The target is a nuclear transport factor 2 family protein from an Actinomycetes bacterium. The site considered here is made mostly of loops, including a proline-rich stretch near the C-terminus, with parts of a helix and some strands alongside.

The target sequence is: MERARHPKIRAQLPRLREIPRESSELLNANDFTELQQLLSRYCHIVDTTAWDELDHIFTDDASVTVAGVYPTATGLAALRELYARMNHPIAHTSSSVIVVEDGDARARLASKWVTVRVDGSTGTGVYEDVVERTPVGWRIRERVAKPAVPARPVPA

The starting design, a 68-residue minibinder, is: MEEIAKIREEVFDAQFAVMNYLQDLIYSGKLSLEERAELMEIRAKLNAEFTEIAEELRDLYEEEKAKQ

Here is the predicted structure of the unmutated complex.
Amino acid sequence: MERARHPKIRAQLPRLREIPRESSELLNANDFTELQQLLSRYCHIVDTTAWDELDHIFTDDASVTVAGVYPTATGLAALRELYARMNHPIAHTSSSVIVVEDGDARARLASKWVTVRVDGSTGTGVYEDVVERTPVGWRIRERVAKPAVPARPVPA
Amino acid sequence: MEEIAKIREEVFDAQFAVMNYLQDLIYSGKLSLEERAELMEIRAKLNAEFTEIAEELRDLYEEEKAKQ
């Protein structure tokens, strides 16, 4: 018995920048843990529409771009407006985090996200982030969300 | 000045209204994967056009503001 063919997502996901092949020497294990918490906190804040808590995850001058979907917003006031205006799924989760060190107080992150909507449909893609260590912890300085586009069948 | 600022706000509102409608359609659960991919491409083109218009209006607003 043959199963129905499933379309694949490929080549439409954003390519990662060069990933270091050597061990991390600028960030410690606690930093890596804190970055995981930062990404998790983002998902909780968005899913609960806690826009007054965006400064818990973003720097004051942070920017967010949802590539091909919404205009770039820069600064906390613009970010609150962006998030308040977007149509949101009911839930986000992110995982598959790669950290590319950029000094002892900055890193570039790539992670994957999956979303679920009320009707059960899903979305997925990549977050490409610049994160910075601040006196109050790690914060996102720049986020680009890149939705995955399903691959189309190759014409016959 | 007031007219340009009003037009900027209206274009911004229209951009979000269109994009949010497309998000609802794309993720409605009623589309094939192929239809979803086609609409996502159209969505990207529309976002680029709105963004271009918004940038032109911002430039016009700043030019007029500098004369004040």
């Amino acid at each position: 018995m043959e199963r129905a063919r499933h379309p694949k997502i490929r080549a439409q996901l954003p390519r990662l920048r060069e990933i270091p092949r050597e061990s991390s020497e600028l960030l410690n294990a606690n930093d890596f843990t804190e970055l995981q918490q930062l990404l998790s906190r983002y998902c909780h804040i968005v899913d609960t529409t806690a826009w007054d808590e965006l400064d818990h995850i973003f720097t004051d001058d942070a920017s967010v771009t949802v590539a091909g979907v919404y205009p770039t917003a820069t600064g906390l006031a613009a970010l609150r407006e962006l998030y308040a205006r977007m149509n949101h799924p009911i839930a986000h989760t992110s995982s598959s985090v790669i950290v590319v060190e950029d000094g002892d107080a900055r890193a570039r992150l790539a992670s994957k996200w999956v979303t679920v909507r009320v009707d059960g449909s899903t979305g997925t893609g990549v977050y490409e982030d610049v994160v910075e260590r601040t006196p109050v912890g790690w914060r996102i300085r720049e986020r680009v969300a890149k939705p995955a586009v399903p691959a189309r069948p190759v014409p016959a | 000045m007031e007219e340009i600022a009003k037009i900027r706000e209206e274009v911004f509102d229209a951009q979000f209204a269109v994009m949010n409608y497309l998000q609802d359609l794309i993720y409605s659960g009623k589309l094939s994967l192929e239809e979803r991919a086609e609409l996502m491409e159209i969505r990207a083109k529309l976002n680029a056009e709105f963004t271009e218009i918004a940038e032109e209006l911002r430039d016009l607003y700043e030019e007029e503001k500098a004369k004040q």

All structures and effects on binding described here are computed predictions, not measurements. Each mutant is made from, and compared with, the baseline, meaning the best design so far.

At the start, the binder's first helix lays Phe16 against the target's Tyr70, Pro71, Leu82 and Arg85, while Asn20 and Asp24 hydrogen-bond to the target's Asn87. Its second helix runs past the target's Val69 and the tail from Val149 to Arg152.

Let's talk about Gln15 to Arg, Leu33 to His, Glu34 to Asp and Glu41 to Trp. Together they are predicted to help binding, and this mutant becomes the baseline. The binder's Glu41 had a salt bridge with the target's Arg152. Trp41 instead lies against Val149 and Arg152 and hydrogen-bonds to the backbone of Pro150, as suits a broad ring with an NH donor, while the binder's Glu38 takes up the salt bridge. Asp34 gains the target's Pro153, Arg15 keeps the contact with Pro71, and His33 only grazes Pro150, where leucine rested. This comparison cannot apportion the credit.

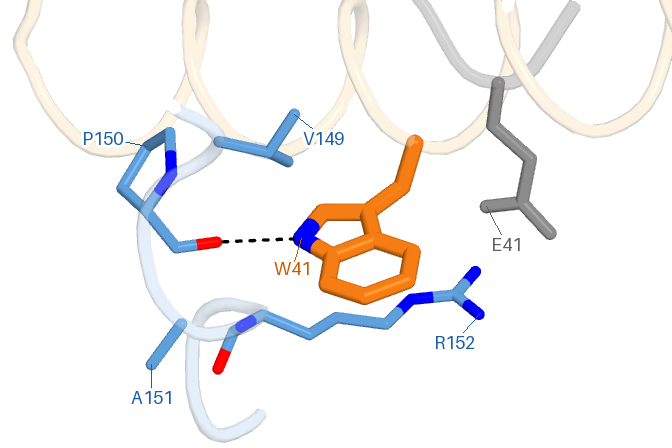
Glu41 to Trp beside the target's Val149 to Arg152, with the old side chain in gray, the new one in orange and target residues in blue. In every panel, a dashed line is a polar contact in that particular model; a bond that most other predictions lack is treated as absent in the text.

Taken on its own, Asp24 to His appears in the prediction to strongly disfavor binding. In the baseline, this first-helix aspartate hydrogen-bonds to the target's Asn87. The mutant cannot be placed reliably, so its contacts are unknown, but a bulkier ring plausibly fails to replace a small carboxylate beside that amide. Asp24 stays.

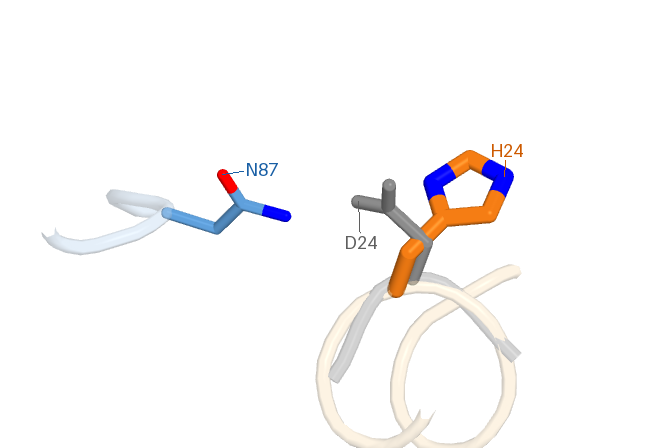
Asp24 to His near the target's Asn87, with the mutant laid onto the baseline pose.

Due to Ala44 to Ser and Thr51 to Asp, the predicted interaction is greatly reinforced, and both are carried forward. These second-helix positions sit at the edge of the site. Ser44 brushes the target's Gly68, as alanine did, and Asp51 just reaches Pro71, where threonine had no steady partner. Elsewhere, the binder's Met19 regains the target's Val69 and Gln23 meets Asn87, though Ala37 loses Pro153. Such modest changes do not explain so large a gain.

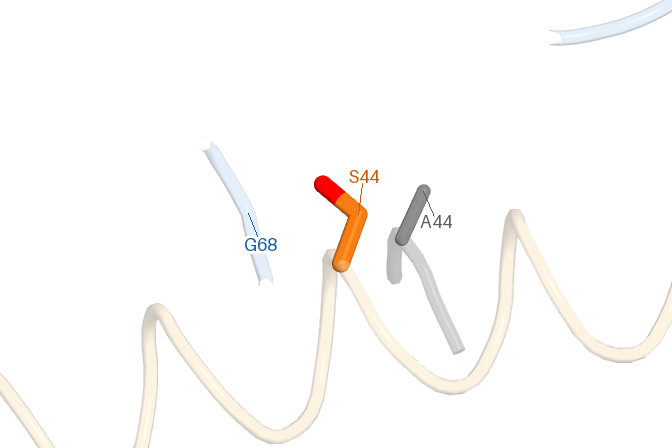
Ala44 to Ser next to the target's Gly68.

What Phe12 to Trp and Asn47 to Ser do to predicted binding is weaken it, so neither is kept. Phe12, in the first helix, rests against the target's Arg85, whereas the larger tryptophan lies on Pro71. Ser47, in the second helix, retains asparagine's contacts with Gly68 and Val69 and adds a hydrogen bond to the Val69 backbone. An extra hydrogen bond does not guarantee a better design, though either substitution could be the costly one.

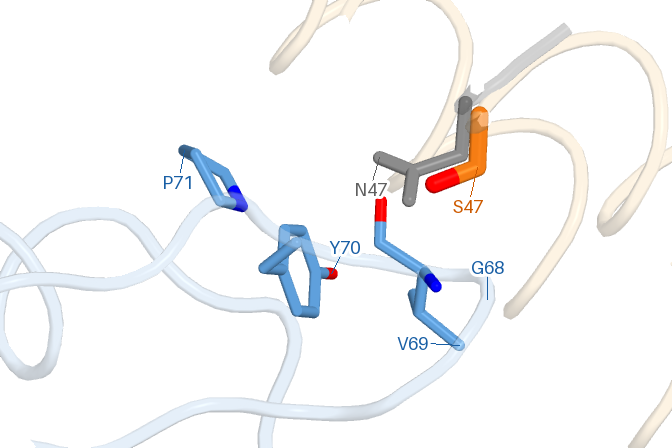
Asn47 to Ser along the target's loop from Gly68 to Pro71.

Let's talk about Lys45 to Glu. It is expected to help binding, and it joins the baseline. The lysine, in the second helix, had no lasting target contact, while glutamate forms a salt bridge with the target's Arg152. Swapping a positive charge for a negative one near an arginine is the likely benefit. The binder's His33, Ala37 and Glu38 also settle against the target's Pro150, Pro153 and Arg152, respectively.

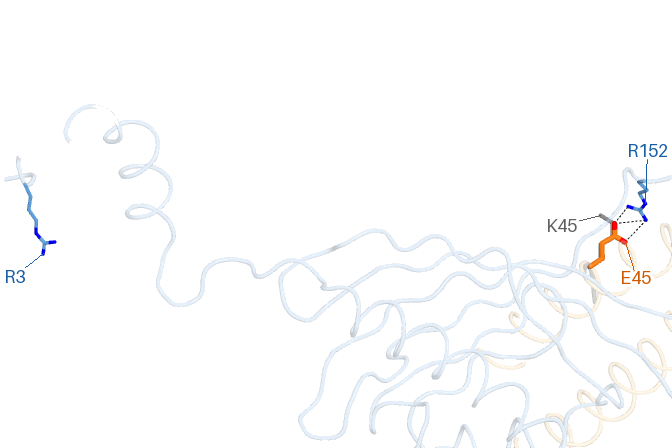
Lys45 to Glu with the target's Arg152 and Arg3.

Taken as a pair, Asp34 to Glu and Trp41 to Gln appear to strongly disfavor binding in the model, and the baseline stands. Glu34 leaves the target's Pro153 and only skims Arg152. Gln41 keeps none of tryptophan's hold on Val149, Pro150 and Arg152, and the binder's Ala37 slips off Pro153. The missing ring is a natural suspect, but the pair does not isolate it.

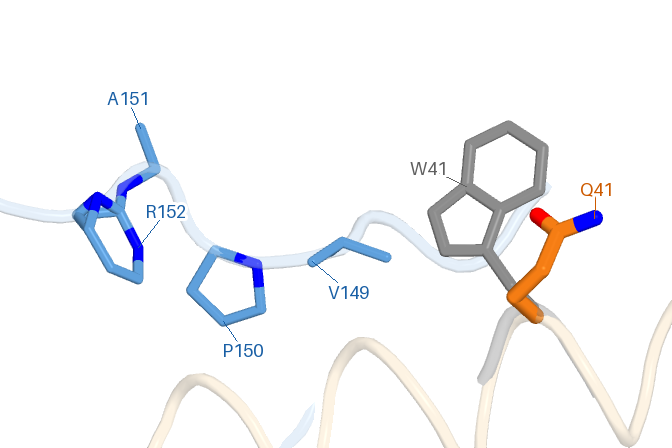
Trp41 to Gln beside the target's Val149, Pro150, Ala151 and Arg152.

Due to Arg15 to Trp, Ser28 to Arg, Asp34 to Phe and Asn47 to Ile, the computed interaction is severely undermined, and all are dropped. In the baseline, Arg15 meets the target's Pro71, Ser28 in the binder's loop lightly touches Asp119 and Ser121, Asp34 meets Pro153, and Asn47 lies along Gly68 and Val69. The replacements are bulkier or more hydrophobic and may not fit, but with no trustworthy pose the cause remains open.

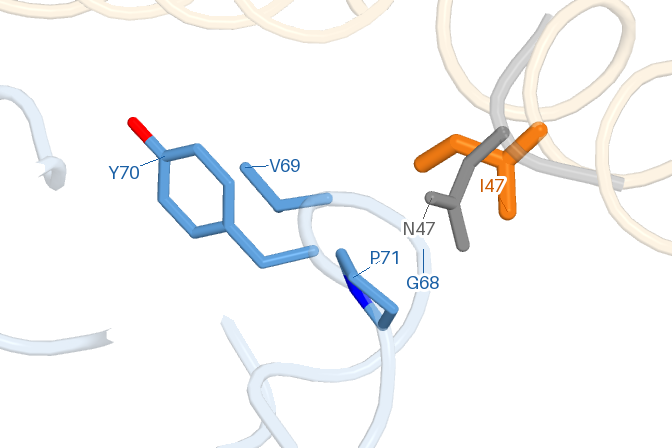
Asn47 to Ile by the target's Gly68 to Pro71, with the mutant laid onto the baseline pose.

What Trp41 to Glu does to predicted binding is weaken it sharply, so tryptophan stays. This restores the starting residue but not its salt bridge with the target's Arg152, perhaps because the binder's Glu38 and Glu45 now serve that arginine. Glu41 finds no steady partner, and the binder's Asp34 also loses Pro153. As a lone substitution, it shows that Trp41 matters in this baseline, probably by covering Val149 and Arg152 while bonding to the Pro150 backbone.

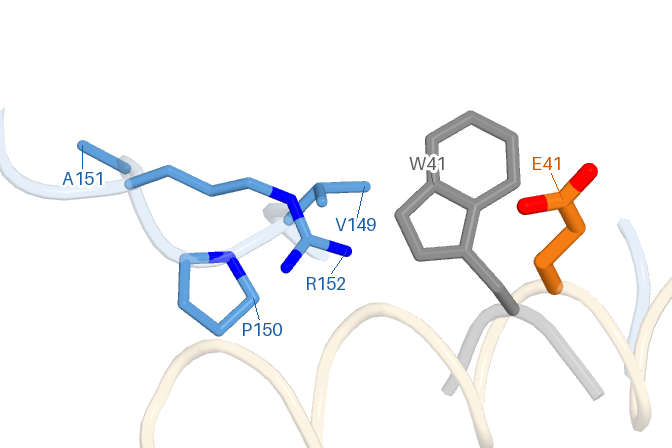
Trp41 to Glu beside the target's Val149 to Arg152.

Let's talk about Asp13 to Tyr, Glu38 to Ala, Arg43 to Asp and Asn47 to Asp. They are predicted to hurt binding badly, and none is kept. The first two remove the carboxylates that pair with the target's Arg85 and Arg152. The others put negative charges where the binder met the nonpolar Val69. Any of these could be costly, and the complex is too uncertain to tell them apart.

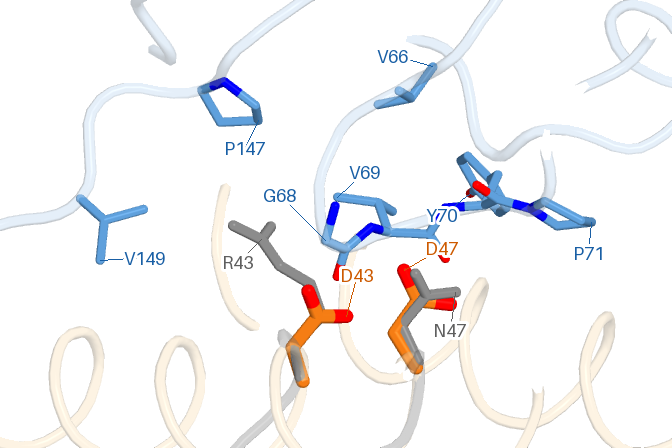
Arg43 to Asp and Asn47 to Asp around the target's Gly68, Val69 and Tyr70, with the mutant laid onto the baseline pose.

Taken together, Asp13 to Ser, Arg15 to Leu, Tyr27 to Phe and Trp41 to Tyr appear to strongly disfavor modelled binding, leaving the baseline unchanged. Ser13 gives up the salt bridge with the target's Arg85, although the binder's Glu9 forms one, and Leu15 leaves Pro71. Phe27 keeps Arg117 and Gly123 but loses Thr122 and the backbone hydrogen bond to Ser121. Tyr41 retains only Arg152. The aromatic replacements look conservative, yet both make poorer contact here.

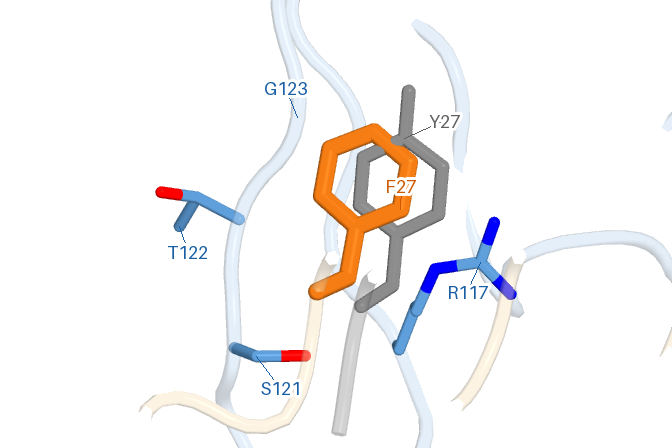
Tyr27 to Phe among the target's Arg117, Ser121, Thr122 and Gly123.

Due to Met40 to Glu, the predicted interaction is heavily undermined, so methionine remains. From the second helix it lies against the target's Val149, whereas glutamate makes only glancing contact with Ala148 and Pro150. The binder's His33, Asp34 and Ala37 also lose contacts with the tail's prolines. A charge seems ill suited to this hydrophobic patch.

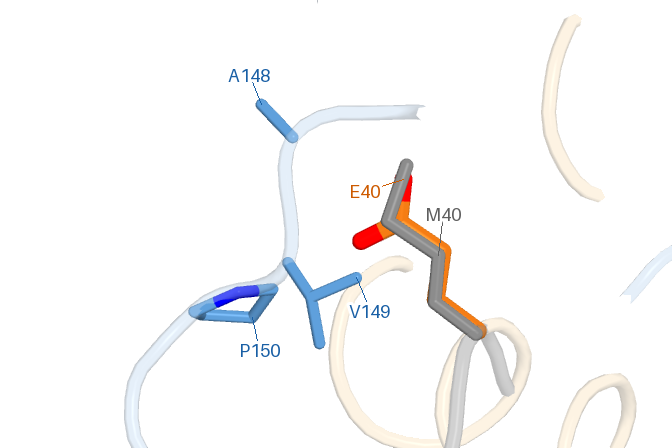
Met40 to Glu near the target's Ala148, Val149 and Pro150.

What Arg43 to His does to computed binding is weaken it greatly, and it is set aside. Both residues contact the target's Val69, so the visible differences lie in the binder's first helix. There Met19 loses the target's Tyr70, and Gln23 trades Val69 and Asn87 for a hydrogen bond to Tyr70. Arginine's long, flexible chain may support the surrounding fit better than a short ring can.

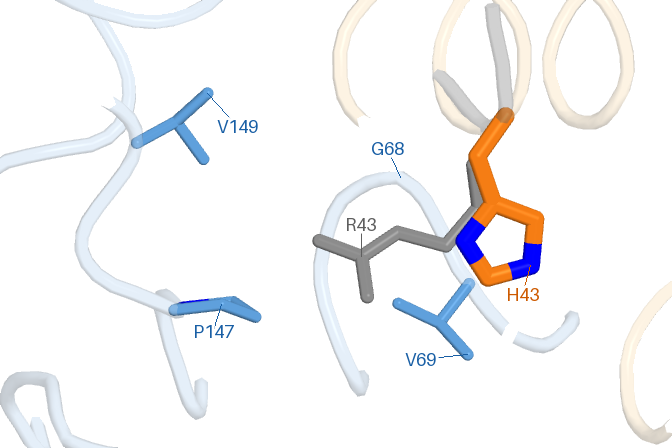
Arg43 to His near the target's Gly68, Val69, Pro147 and Val149.

Let's talk about Arg36 to Ala. It is predicted to hurt binding greatly, so arginine is retained. Arg36 reaches from the second helix to hydrogen-bond with the backbone of the target's Thr122, which alanine cannot do. The pose shifts: the binder's Ala36, Ile26 and Tyr27 meet the target's Pro150, and Asp24 forms a salt bridge with Arg117. These new contacts do not compensate, suggesting that Arg36 helps set the binder's position.

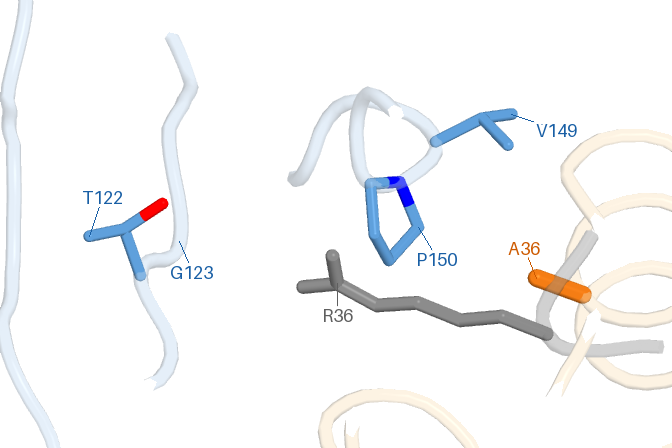
Arg36 to Ala with the target's Thr122, Gly123, Val149 and Pro150.

Taken as a pair, Asp24 to Leu and Glu45 to Asp appear to strongly disfavor predicted binding, and both are discarded. Leucine's side chain cannot hydrogen-bond to the target's Asn87, and the shorter aspartate may struggle to reach Arg152. No dependable arrangement emerges to check either idea, but the earlier histidine mutant suggests that losing Asp24 could be enough.

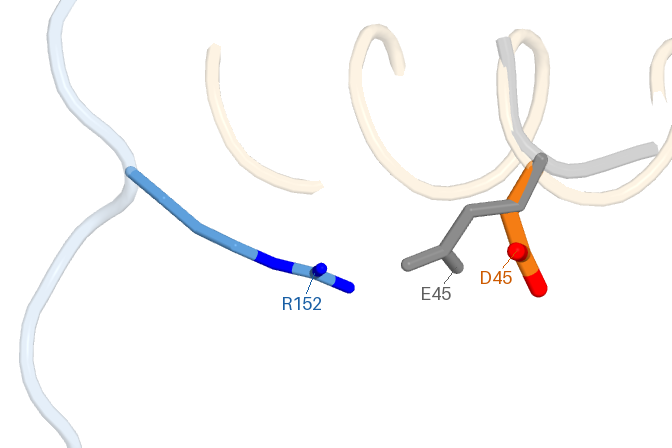
Glu45 to Asp near the target's Arg152, with the mutant laid onto the baseline pose.

Due to Phe16 to Tyr and Gln23 to Asn, the modelled interaction is undermined, and the baseline holds. Tyr16 keeps phenylalanine's contacts with the target's Tyr70, Pro71, Leu82 and Arg85. The shorter Asn23 hydrogen-bonds to Tyr70 but gives up Val69 and Asn87, and the binder's Met19 also loses Val69. The cost may come from that looser fit or from a hydroxyl in a largely nonpolar pocket.

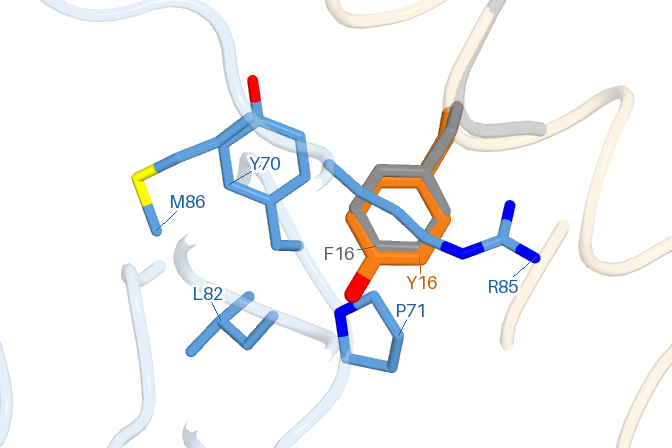
Phe16 to Tyr among the target's Tyr70, Pro71, Leu82, Arg85 and Met86.

What Arg15 to Val, Phe16 to Met, Tyr27 to Phe and Arg36 to His do to predicted binding is weaken it sharply, so none is adopted. Val15 still meets the target's Pro71, while Met16 exchanges Pro71 for Met86. Phe27 keeps only Arg117, and His36 has no stable partner in place of Thr122. Losing that hydrogen bond echoes the alanine mutant, though the other substitutions may contribute.

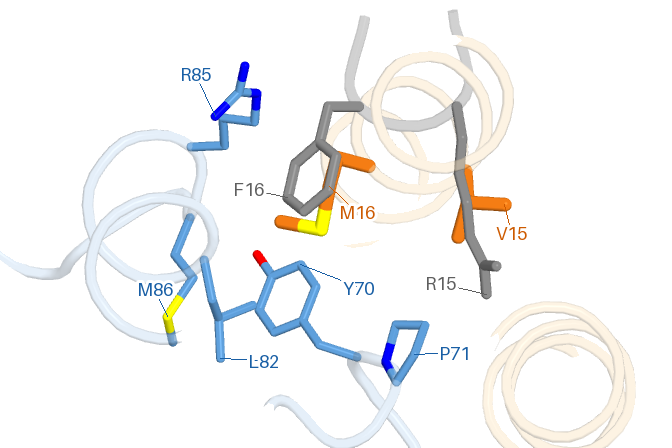
Phe16 to Met and Arg15 to Val near the target's Tyr70, Pro71, Leu82, Arg85 and Met86.

The best design overall carries Gln15 to Arg, Leu33 to His, Glu34 to Asp, Glu41 to Trp, Ala44 to Ser, Lys45 to Glu and Thr51 to Asp. It is predicted to bind far better than the starting design, with a confidently modelled interface.

Its sequence is: MEEIAKIREEVFDARFAVMNYLQDLIYSGKLSHDERAELMWIRSELNAEFDEIAEELRDLYEEEKAKQ

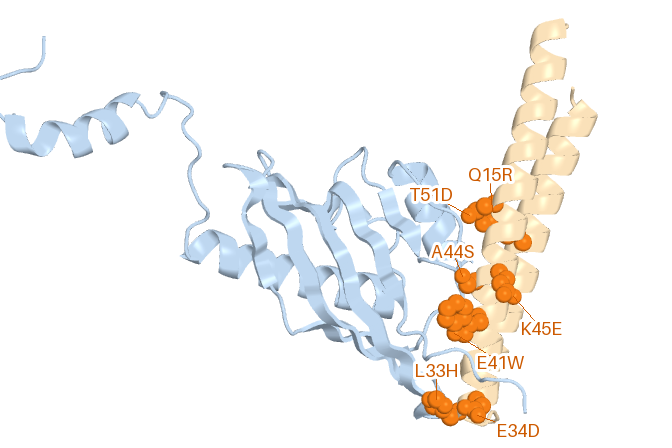
The final complex, with the target in pale blue, the binder in pale orange and side chains that differ from the start as orange spheres.

On the binder's second helix, the predictions favor tryptophan at 41 and hydrophobic methionine at 40 against the target's Val149, with glutamates at 38 and 45 pairing with Arg152. They also favor long arginines at 36, for the Thr122 backbone, and at 43, beside Val69. Ser44 and Asp51 are favored as a pair, for unclear reasons.

On the first helix, the clearest preference is for a small carboxylate at 24, facing the target's Asn87. The best model also uses Phe12 and Asp13 at Arg85, Phe16 in the pocket by Tyr70 and Leu82, Met19 and Gln23 at Val69, and Tyr27 by Arg117, though these were changed only in groups or not at all. Asn20, which hydrogen-bonds to Tyr70, Arg85 and Asn87, was never varied. The predictions argue against acidic side chains at 40 or 41, shortening either arginine, replacing Asp24 with something bulkier, and giving up a close fit for an extra hydrogen bond.